Side-chain swaps in a minibinder against a class II aldolase/adducin N-terminal domain-containing protein

Target, from a Nitrospinota bacterium: MKSESAIRKDIVEVCKRIHTKGWISSTDGNVSVRLPRNRILITPTGIHKGFMNERDLIIIDMDGKLVSGKLKPSSEVALHLECYNERPDINAVVHAHPTMSVAFSLAGIKLAKCMLPEVVFTLGSIPTADYAPPASSEAPKSIKKYIKDFDAIILERHGSVTVGGDVFLAYNTLERMEHVAEITYHARQLGNITPLSQQQIEQLQAIGDAKGWPKRKLLQDNCNDCNACGKHSPERNSCSAAEVPAPVGKPATGNSLTATIAEEILQELKRAS

Starting binder, a three-helix design of 74 residues: DFEDDLDEDRIDILRRRLIRAFRRVMGERDLERLFDRLLRRLIRLFRELGLTNVNYFYYYFWRAINDAERRYNQ

The two are predicted to dock like this:
């Protein structure tokens, strides 16, 4: 397990990368990492994250109360805490303002799974959470239905939230999401987008299952509302792989474990009633 | 052994998640005993399958609780 000093260096490096990519402006953005004893190391408000020092980082508890540090916590602490409260498997949260991803949200265009195999493999889908005023109590509510299942979430008219087992993994997810947005933008300018078919998505999932990768939830995209390729029609369900089952002959290890534990919970609840 | 790498704070989050989900159905002591049983079972399953990634351990446990809550409330 990394020391706090090493984690501080990692956060500063990730913030520098986000700045270099142009995914923050001025004092925007915030990054956090989970520490031992239910503590969170997080960027402060009012500091340019691309030029921040390790000593500028602060420590809060899971109620958002300052534990260590002289600077004020990010105004978006509640967003980070929502992620940690819903996802015991993550250690890092990255919030940034990636320009292309946000632009898609302004245009009402979804960042659909059906464009690139890497989305299916690594993210499943990239949901867009409904608009909430930044730094409001509504911001954590807007991600609540997605954070349980997704590592990358676009915040309509605002930015993104990405999560991971460490801060570089959360950053890499941001990088991948924004790369998908850039490719999709260019493809739309070329005009002739052919999305992945249902069969191709099923094949990709079968490949991921065979390699033992975690199975990702896929959003069921409604082509009436999706507009990702610009040419979907009501009669085409090219985004219909939302519930593609694991291949029968080669069980997905994680899905089998999840099902075993869930069934035991339900059986015990039945006995108690 | 991956069990030594399990973080007790994360295990406590999972425990509280199970209790919060079902305390109206089952007493908190019974849920704590159930949790301990589930924890030991998932550890054994991980060992039998040669799995060592603790973040996958937390994820599968957390998904199982959420899936059970969803199914129970329908």
């Amino acid at each position: 397990m990394k020391s706090e000093s090493a984690i501080r260096k990692d956060i500063v490096e990730v913030c520098k990368r986000i700045h270099t990519k142009g995914w923050i402006s001025s004092t925007d953005g915030n990054v956090s990492v989970r520490l031992p004893r239910n503590r969170i190391l997080i960027t402060p408000t009012g500091i340019h994250k691309g030029f921040m020092n390790e000593r500028d980082l602060i420590i809060i508890d899971m109620d958002g109360k300052l534990v260590s540090g002289k600077l004020k916590p990010s105004s978006e602490v509640a967003l980070h805490l929502e992620c940690y409260n819903e996802r015991p498997d993550i250690n890092a949260v990255v919030h940034a303002h990636p320009t292309m991803s946000v632009a898609f949200s302004l245009a009402g265009i979804k960042l659909a799974k059906c464009m690139l195999p890497e989305v299916v493999f690594t993210l499943g889908s990239i949901p867009t959470a409904d608009y909430a005023p930044p730094a409001s109590s509504e911001a954590p509510k807007s991600i609540k239905k997605y954070i349980k299942d997704f590592d990358a979430i676009i915040l309509e008219r605002h930015g993104s939230v990405t999560v991971g087992g460490d801060v570089f993994l959360a950053y890499n997810t941001l990088e991948r999401m924004e790369h998908v947005a850039e490719i999709t933008y260019h493809a739309r300018q070329l005009g002739n987008i052919t999305p992945l078919s249902q069969q191709q998505i099923e094949q990709l999932q079968a490949i991921g299952d065979a390699k033992g990768w975690p199975k990702r939830k896929l959003l069921q995209d409604n082509c009436n509302d999706c507009n990702a390729c610009g040419k979907h029609s009501p009669e085409r369900n090219s985004c219909s792989a939302a519930e593609v089952p694991a291949p029968v002959g080669k069980p997905a290890t994680g899905n089998s474990l999840t099902a075993t534990i869930a069934e035991e919970i339900l059986q015990e609840l039945k006995r108690a009633s | 052994d991956f069990e030594d790498d399990l973080d007790e704070d994360r295990i406590d989050i999972l425990r509280r998640r199970l209790i919060r989900a079902f305390r109206r159905v089952m007493g908190e002591r019974d849920l704590e005993r159930l949790f301990d049983r589930l924890l030991r079972r998932l550890i054994r399953l991980f060992r039998e399958l040669g799995l060592t990634n603790v973040n996958y351990f937390y994820y599968y446990f957390w998904r199982a609780i959420n899936d059970a809550e969803r199914r129970y409330n329908q």

The binder lay along a target helix bearing hydrophobic Leu257, Ile261, Ile265 and Leu269, flanked by acidic Glu263, Glu264 and Glu268. Its first and third helices also reached target loops around Pro88 and Lys148. Below, residues numbered above 74 are the target's, and the rest are the binder's unless stated otherwise. All structures and binding effects were computed, and none was measured.

1. The predicted affinity of the mutant with leucine 18 to tryptophan and phenylalanine 22 to tyrosine came out behind that of the starting design. Both original residues had rested against Ile265, and Phe22 also against Leu269. The mutant could not be placed reliably, so poor tolerance of extra bulk or a hydroxyl on this nonpolar patch was only an inference.

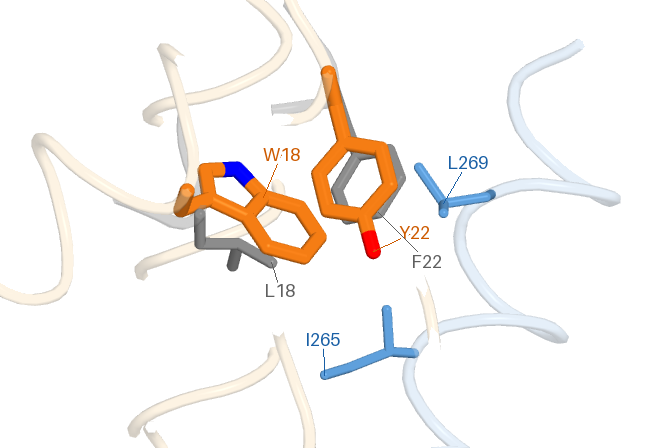
Leucine 18 to tryptophan and phenylalanine 22 to tyrosine beside Ile265 and Leu269, with old side chains gray, new ones orange and target residues blue. Here and below, any dashes link polar atoms that lie close in one sampled model; some don't hold up in repeat predictions, and the text doesn't count them.

2. What was modeled next was leucine 38 to arginine with leucine 45 to isoleucine, and it appeared to leave binding about the same. In helix 2, Arg38 gave up leucine's contact with Ile261 but formed salt bridges to Glu264 and Glu268, while Ile45 still touched Leu257. Charge pairing may have offset lost hydrophobic contact. The starting design was kept.

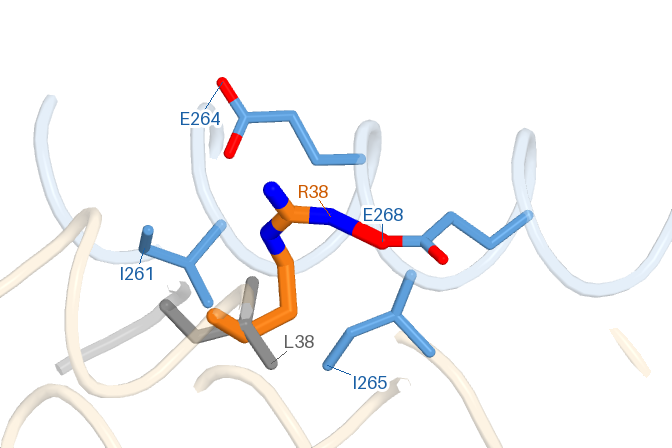
Leucine 38 to arginine with Ile261, Glu264, Ile265 and Glu268.

3. If tyrosine 60 to tryptophan and alanine 68 to tyrosine were made, binding would probably be compromised. In helix 3, Tyr60 had lain against Gly254 and Leu257, and Ala68 among Ala262, Ile265 and Leu266. No dependable pose emerged, although crowding by a ring where a methyl group had fitted was plausible.

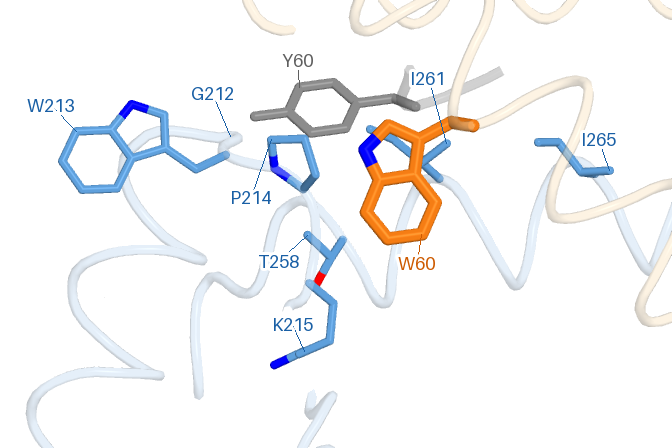
Tyrosine 60 to tryptophan near Trp213, Pro214, Thr258 and Ile261.

4. The predicted effect of arginine 37 to phenylalanine, tyrosine 60 to phenylalanine and tyrosine 72 to methionine was weaker binding. These swaps removed the charge paired with Glu268, a hydroxyl near Leu257, and a ring covering Leu266 and Leu269, respectively. The modeled pose was too uncertain to show which mattered.

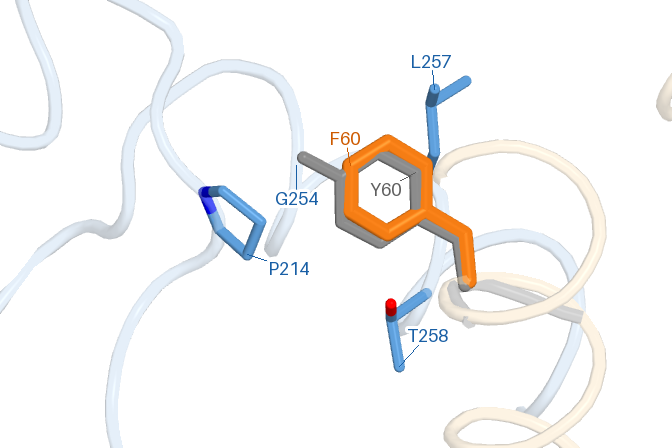
Tyrosine 60 to phenylalanine with Pro214, Gly254, Leu257 and Thr258.

5. Isoleucine 13 to methionine, tyrosine 56 to alanine and tryptophan 62 to tyrosine together appeared highly beneficial to predicted binding. Met13 kept Pro88 and reached Asn85, while position 56 had no steady contact before or after. Tyr62 stayed against Arg87 and Pro88, traded Glu86 for Asp89, and hydrogen-bonded to the Lys148 backbone. A smaller ring with a hydroxyl may have suited these polar loops, although no swap was tested alone. This mutant became the running best.

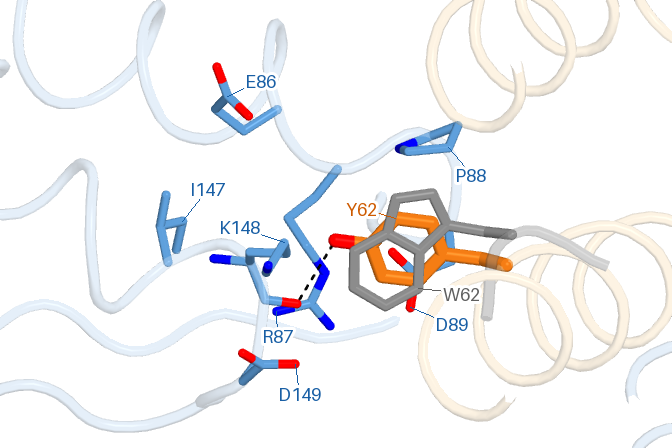
Tryptophan 62 to tyrosine among Glu86, Arg87, Pro88, Asp89 and Lys148.

6. The computed verdict on phenylalanine 22 to lysine, alanine 68 to glycine and arginine 71 to aspartate was greatly reduced binding. Lys22 kept Leu269 but lost Ile265, and Gly68 and Asp71 merely grazed Leu266. The salt bridge from Arg71 to Glu263 disappeared. The target helix thus lost both nonpolar cover and a charge partner, which probably explained the decline.

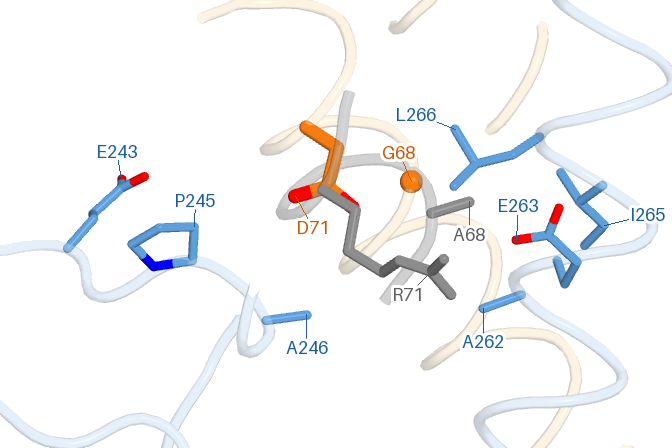
Alanine 68 to glycine and arginine 71 to aspartate beside Ala262, Glu263, Ile265 and Leu266.

7. The predicted affinity of the mutant with leucine 49 to arginine and tyrosine 60 to histidine came out ahead of the running best. Both positions still touched Leu257, and His60 exchanged contact with Gly254 for a hydrogen bond to Thr258. Nearby, Arg63 gained a salt bridge to Asp149. A compact polar ring may have fitted here better than the larger ones, though Arg49 could have contributed. Both swaps were carried forward.

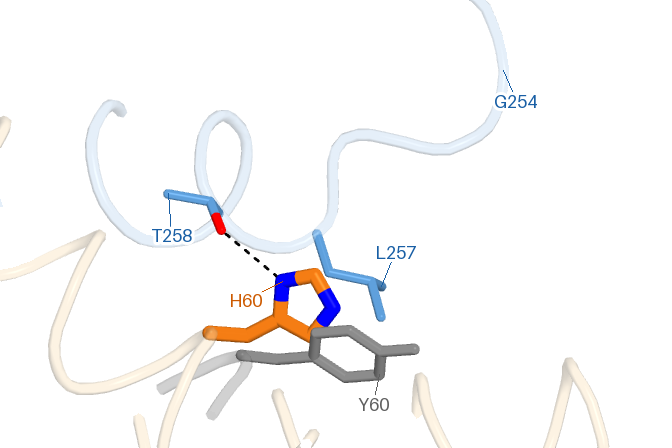
Tyrosine 60 to histidine with Gly254, Leu257 and Thr258.

8. Leucine 34 to phenylalanine with aspartate 67 to glutamate appeared in the model to impair binding. Phe34 added Ile265 to its contact with Glu268, and Glu67 reached Lys215 and Ala262, where aspartate had only brushed the target. These gains did not explain the result, but Arg37 lost its salt bridge to Glu264 and Arg41 left Ile261, suggesting disturbance along helix 2.

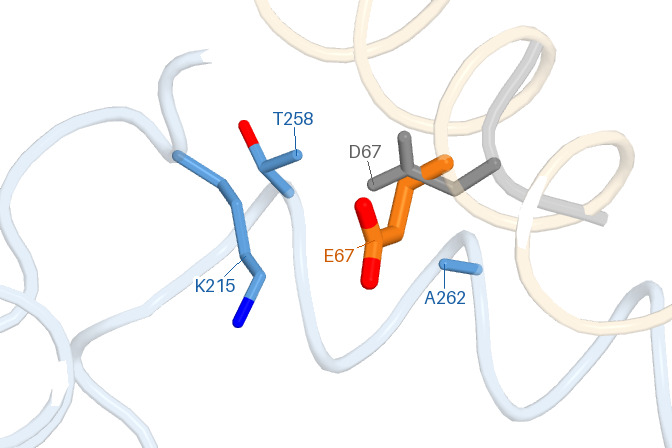
Aspartate 67 to glutamate near Lys215, Thr258 and Ala262.

9. If alanine 64 to glycine and aspartate 67 to glutamate were made, binding would probably be severely compromised. Ala64 had nestled among Thr258, Ile261 and Ala262, which glycine scarcely reached, while Glu67 met Ala262. Since Glu67 had also featured in the milder decline of mutant 8, suspicion fell on glycine, which removes a methyl group and tends to destabilize helices.

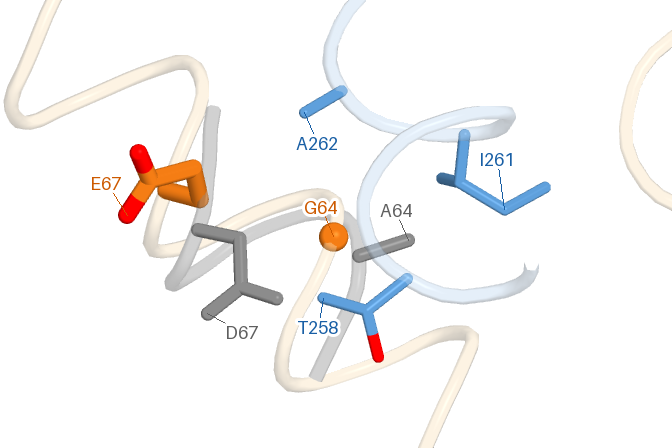
Alanine 64 to glycine and aspartate 67 to glutamate beside Thr258, Ile261 and Ala262.

10. The expected effect of arginine 20 to asparagine and leucine 34 to tryptophan was weaker binding. In helix 1, Asn20 could not replace arginine's salt bridge to Glu86. Trp34 spread from Glu268 onto Ile265 and Leu269, but Met26 lost Glu268 and Leu269, and Arg37 again lost Glu264. The large ring may have gained its contacts at its neighbors' expense.

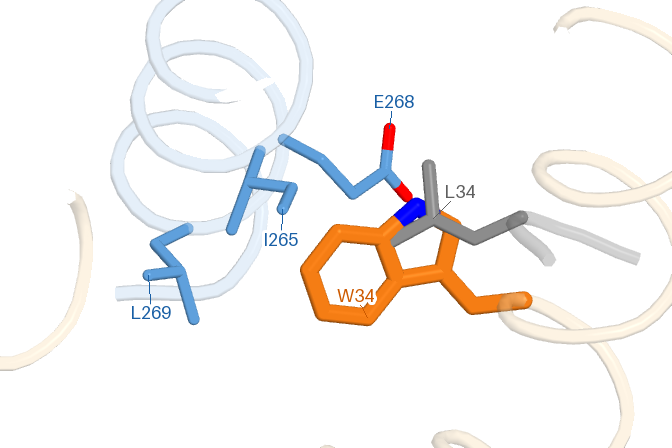
Leucine 34 to tryptophan with Ile265, Glu268 and Leu269.

11. Glutamate 8 to proline, arginine 10 to threonine and leucine 34 to phenylalanine appeared highly detrimental to predicted binding. Arg10 had hydrogen-bonded to Asn91 and the Pro88 backbone, whereas the short Thr10 only skimmed that region. Position 8 made no steady contact in either form, but proline could have distorted helix 1. Phe34 again added Ile265, and the share of each swap remained unresolved.

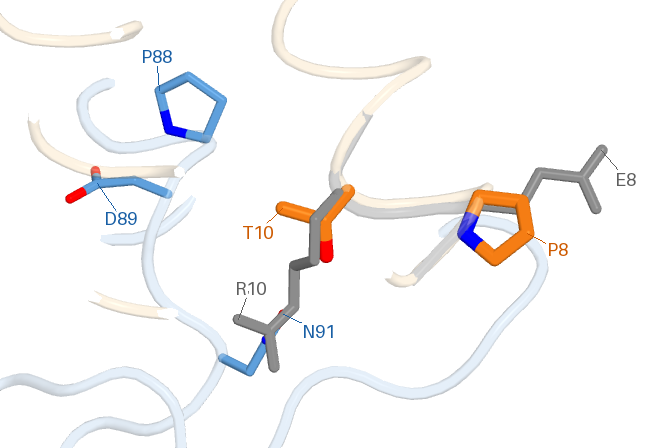
Arginine 10 to threonine and glutamate 8 to proline with Pro88, Asp89 and Asn91, the old binder overlaid on the new pose.

12. The computed verdict on arginine 10 to serine and alanine 64 to methionine was reduced binding. Like threonine, Ser10 lost arginine's hydrogen bonds, and it hardly reached Asn91. Met64 kept Thr258 and Ile261 but lost Ala262. Together with mutant 9, this suggested that position 64 had room for about a methyl group, although the loss of Arg10 might have sufficed.

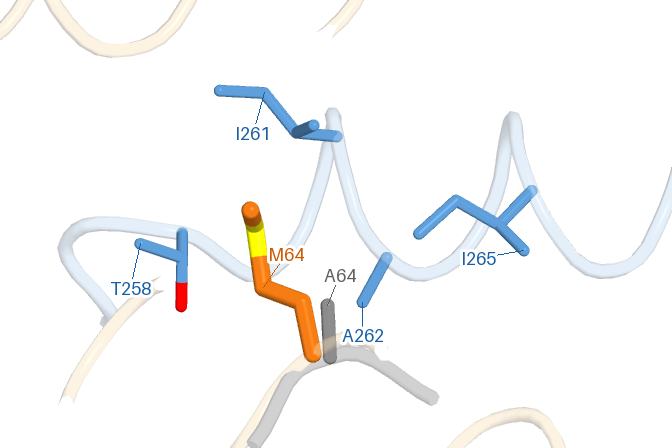
Alanine 64 to methionine among Thr258, Ile261, Ala262 and Ile265.

13. The predicted affinity of the mutant with asparagine 55 to arginine, arginine 63 to lysine and glutamate 69 to alanine fell far behind the running best. Arg55 replaced a hydrogen bond to Asn91 with salt bridges to Asp89 and Asp151, but approached the like charges of Arg87 and Arg216. Lys63 still paired with Asp149 yet lost the hydrogen bond to the Lys148 backbone, and Ala69 dropped a faint contact with Lys148. Repulsion and lost hydrogen bonds may have outweighed the new pairings.

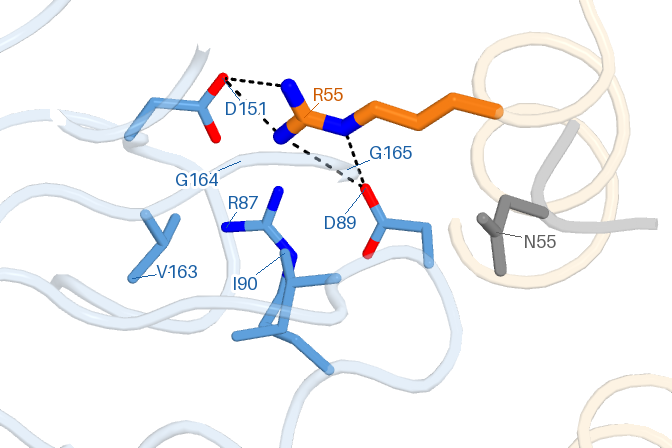
Asparagine 55 to arginine near Arg87, Asp89, Asp151 and Gly164.

14. Methionine 13 to asparagine with leucine 45 to glutamate appeared in the model to enhance binding greatly. Asn13 kept Pro88, left Asn85 and hydrogen-bonded to the target's Asn38, which Asp9 released. Arg10 moved away from the target's like-charged Arg34 and bonded to the Asp89 backbone. Glu45 lay against Leu257, as leucine had. A better seating of helix 1 was a plausible cause, but the swaps were not separated. This mutant became the running best.

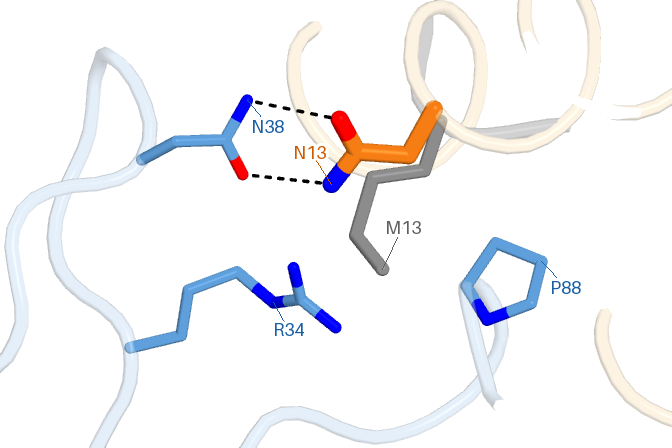
Methionine 13 to asparagine with the target's Arg34, Asn38 and Pro88, the old binder overlaid on the new pose.

15. If aspartate 9 to glutamine, alanine 56 to isoleucine and histidine 60 to isoleucine were made, binding would probably be badly compromised. Gln9 stayed against the target's Pro36 and added a hydrogen bond to the neighboring backbone, while Ile56 touched Pro214, as alanine by then did. Ile60 remained beside Leu257 and Thr258 but lost Pro214 and histidine's hydrogen bonds to Thr258 and the Gly212 backbone, the most evident cost.

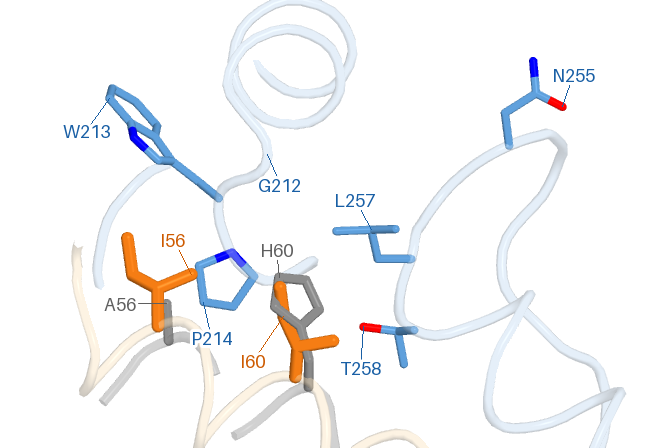
Histidine 60 to isoleucine and alanine 56 to isoleucine with Gly212, Pro214, Leu257 and Thr258.

16. The predicted effect of arginine 37 to lysine, alanine 56 to methionine and arginine 63 to glutamate was much weaker binding. Lys37 preserved the salt bridges to Glu264 and Glu268, though close to Arg271, and Met56 extended from Pro214 to Trp213. Glu63 lost the bond to the Lys148 backbone and faced Asp149 with a like charge in place of a salt bridge, making this reversal the leading suspect.

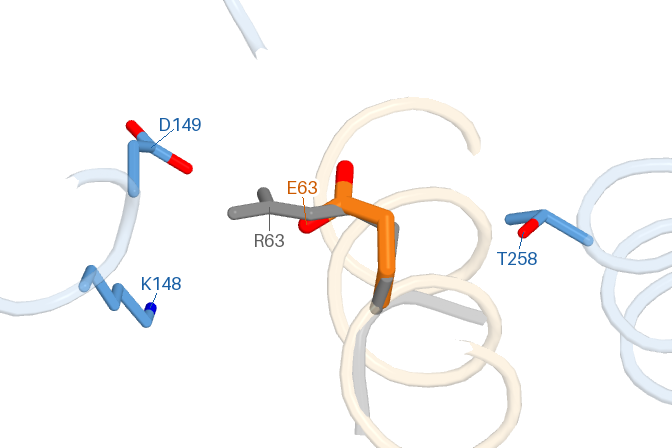
Arginine 63 to glutamate beside Lys148, Asp149 and Thr258.

The best design overall was mutant 14, carrying Asn13, Glu45, Arg49, Ala56, His60 and Tyr62. Its interface was modeled with confidence, and its predicted binding far exceeded that of the starting design.

Final sequence: DFEDDLDEDRIDNLRRRLIRAFRRVMGERDLERLFDRLLRRLIREFRERGLTNVNAFYYHFYRAINDAERRYNQ

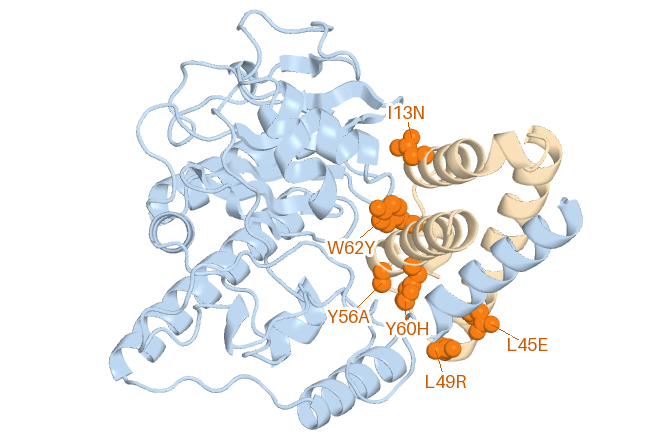
The whole final complex, with the target pale blue, the binder pale orange and side chains that differ from the start as orange spheres.

Because swaps came in groups, preferences at single positions remained inferences. Along the target helix, the predictions favored nonpolar Leu18, Phe22 and Leu34, alanine at the close-fitting positions 64 and 68, and positive charge at 37, 41 and 71 facing the glutamates. Positions 45 and 49, beside Leu257, accepted long charged side chains.

Around the target loops, the predictions favored hydrogen-bonding side chains: Arg10 at the Asp89 backbone, Asn13 at the target's Asn38, His60 at Thr258 and Gly212, and Tyr62 and Arg63 at the Lys148 backbone, with Arg63 also pairing with Asp149. They counted against larger rings at 18, 34, 60 and 68, glycine at 64 or 68, a short side chain at 10, arginine at 55 and acids at 63 or 71. In these models, added contact was no advantage when it came with the loss of existing hydrogen bonds or salt bridges.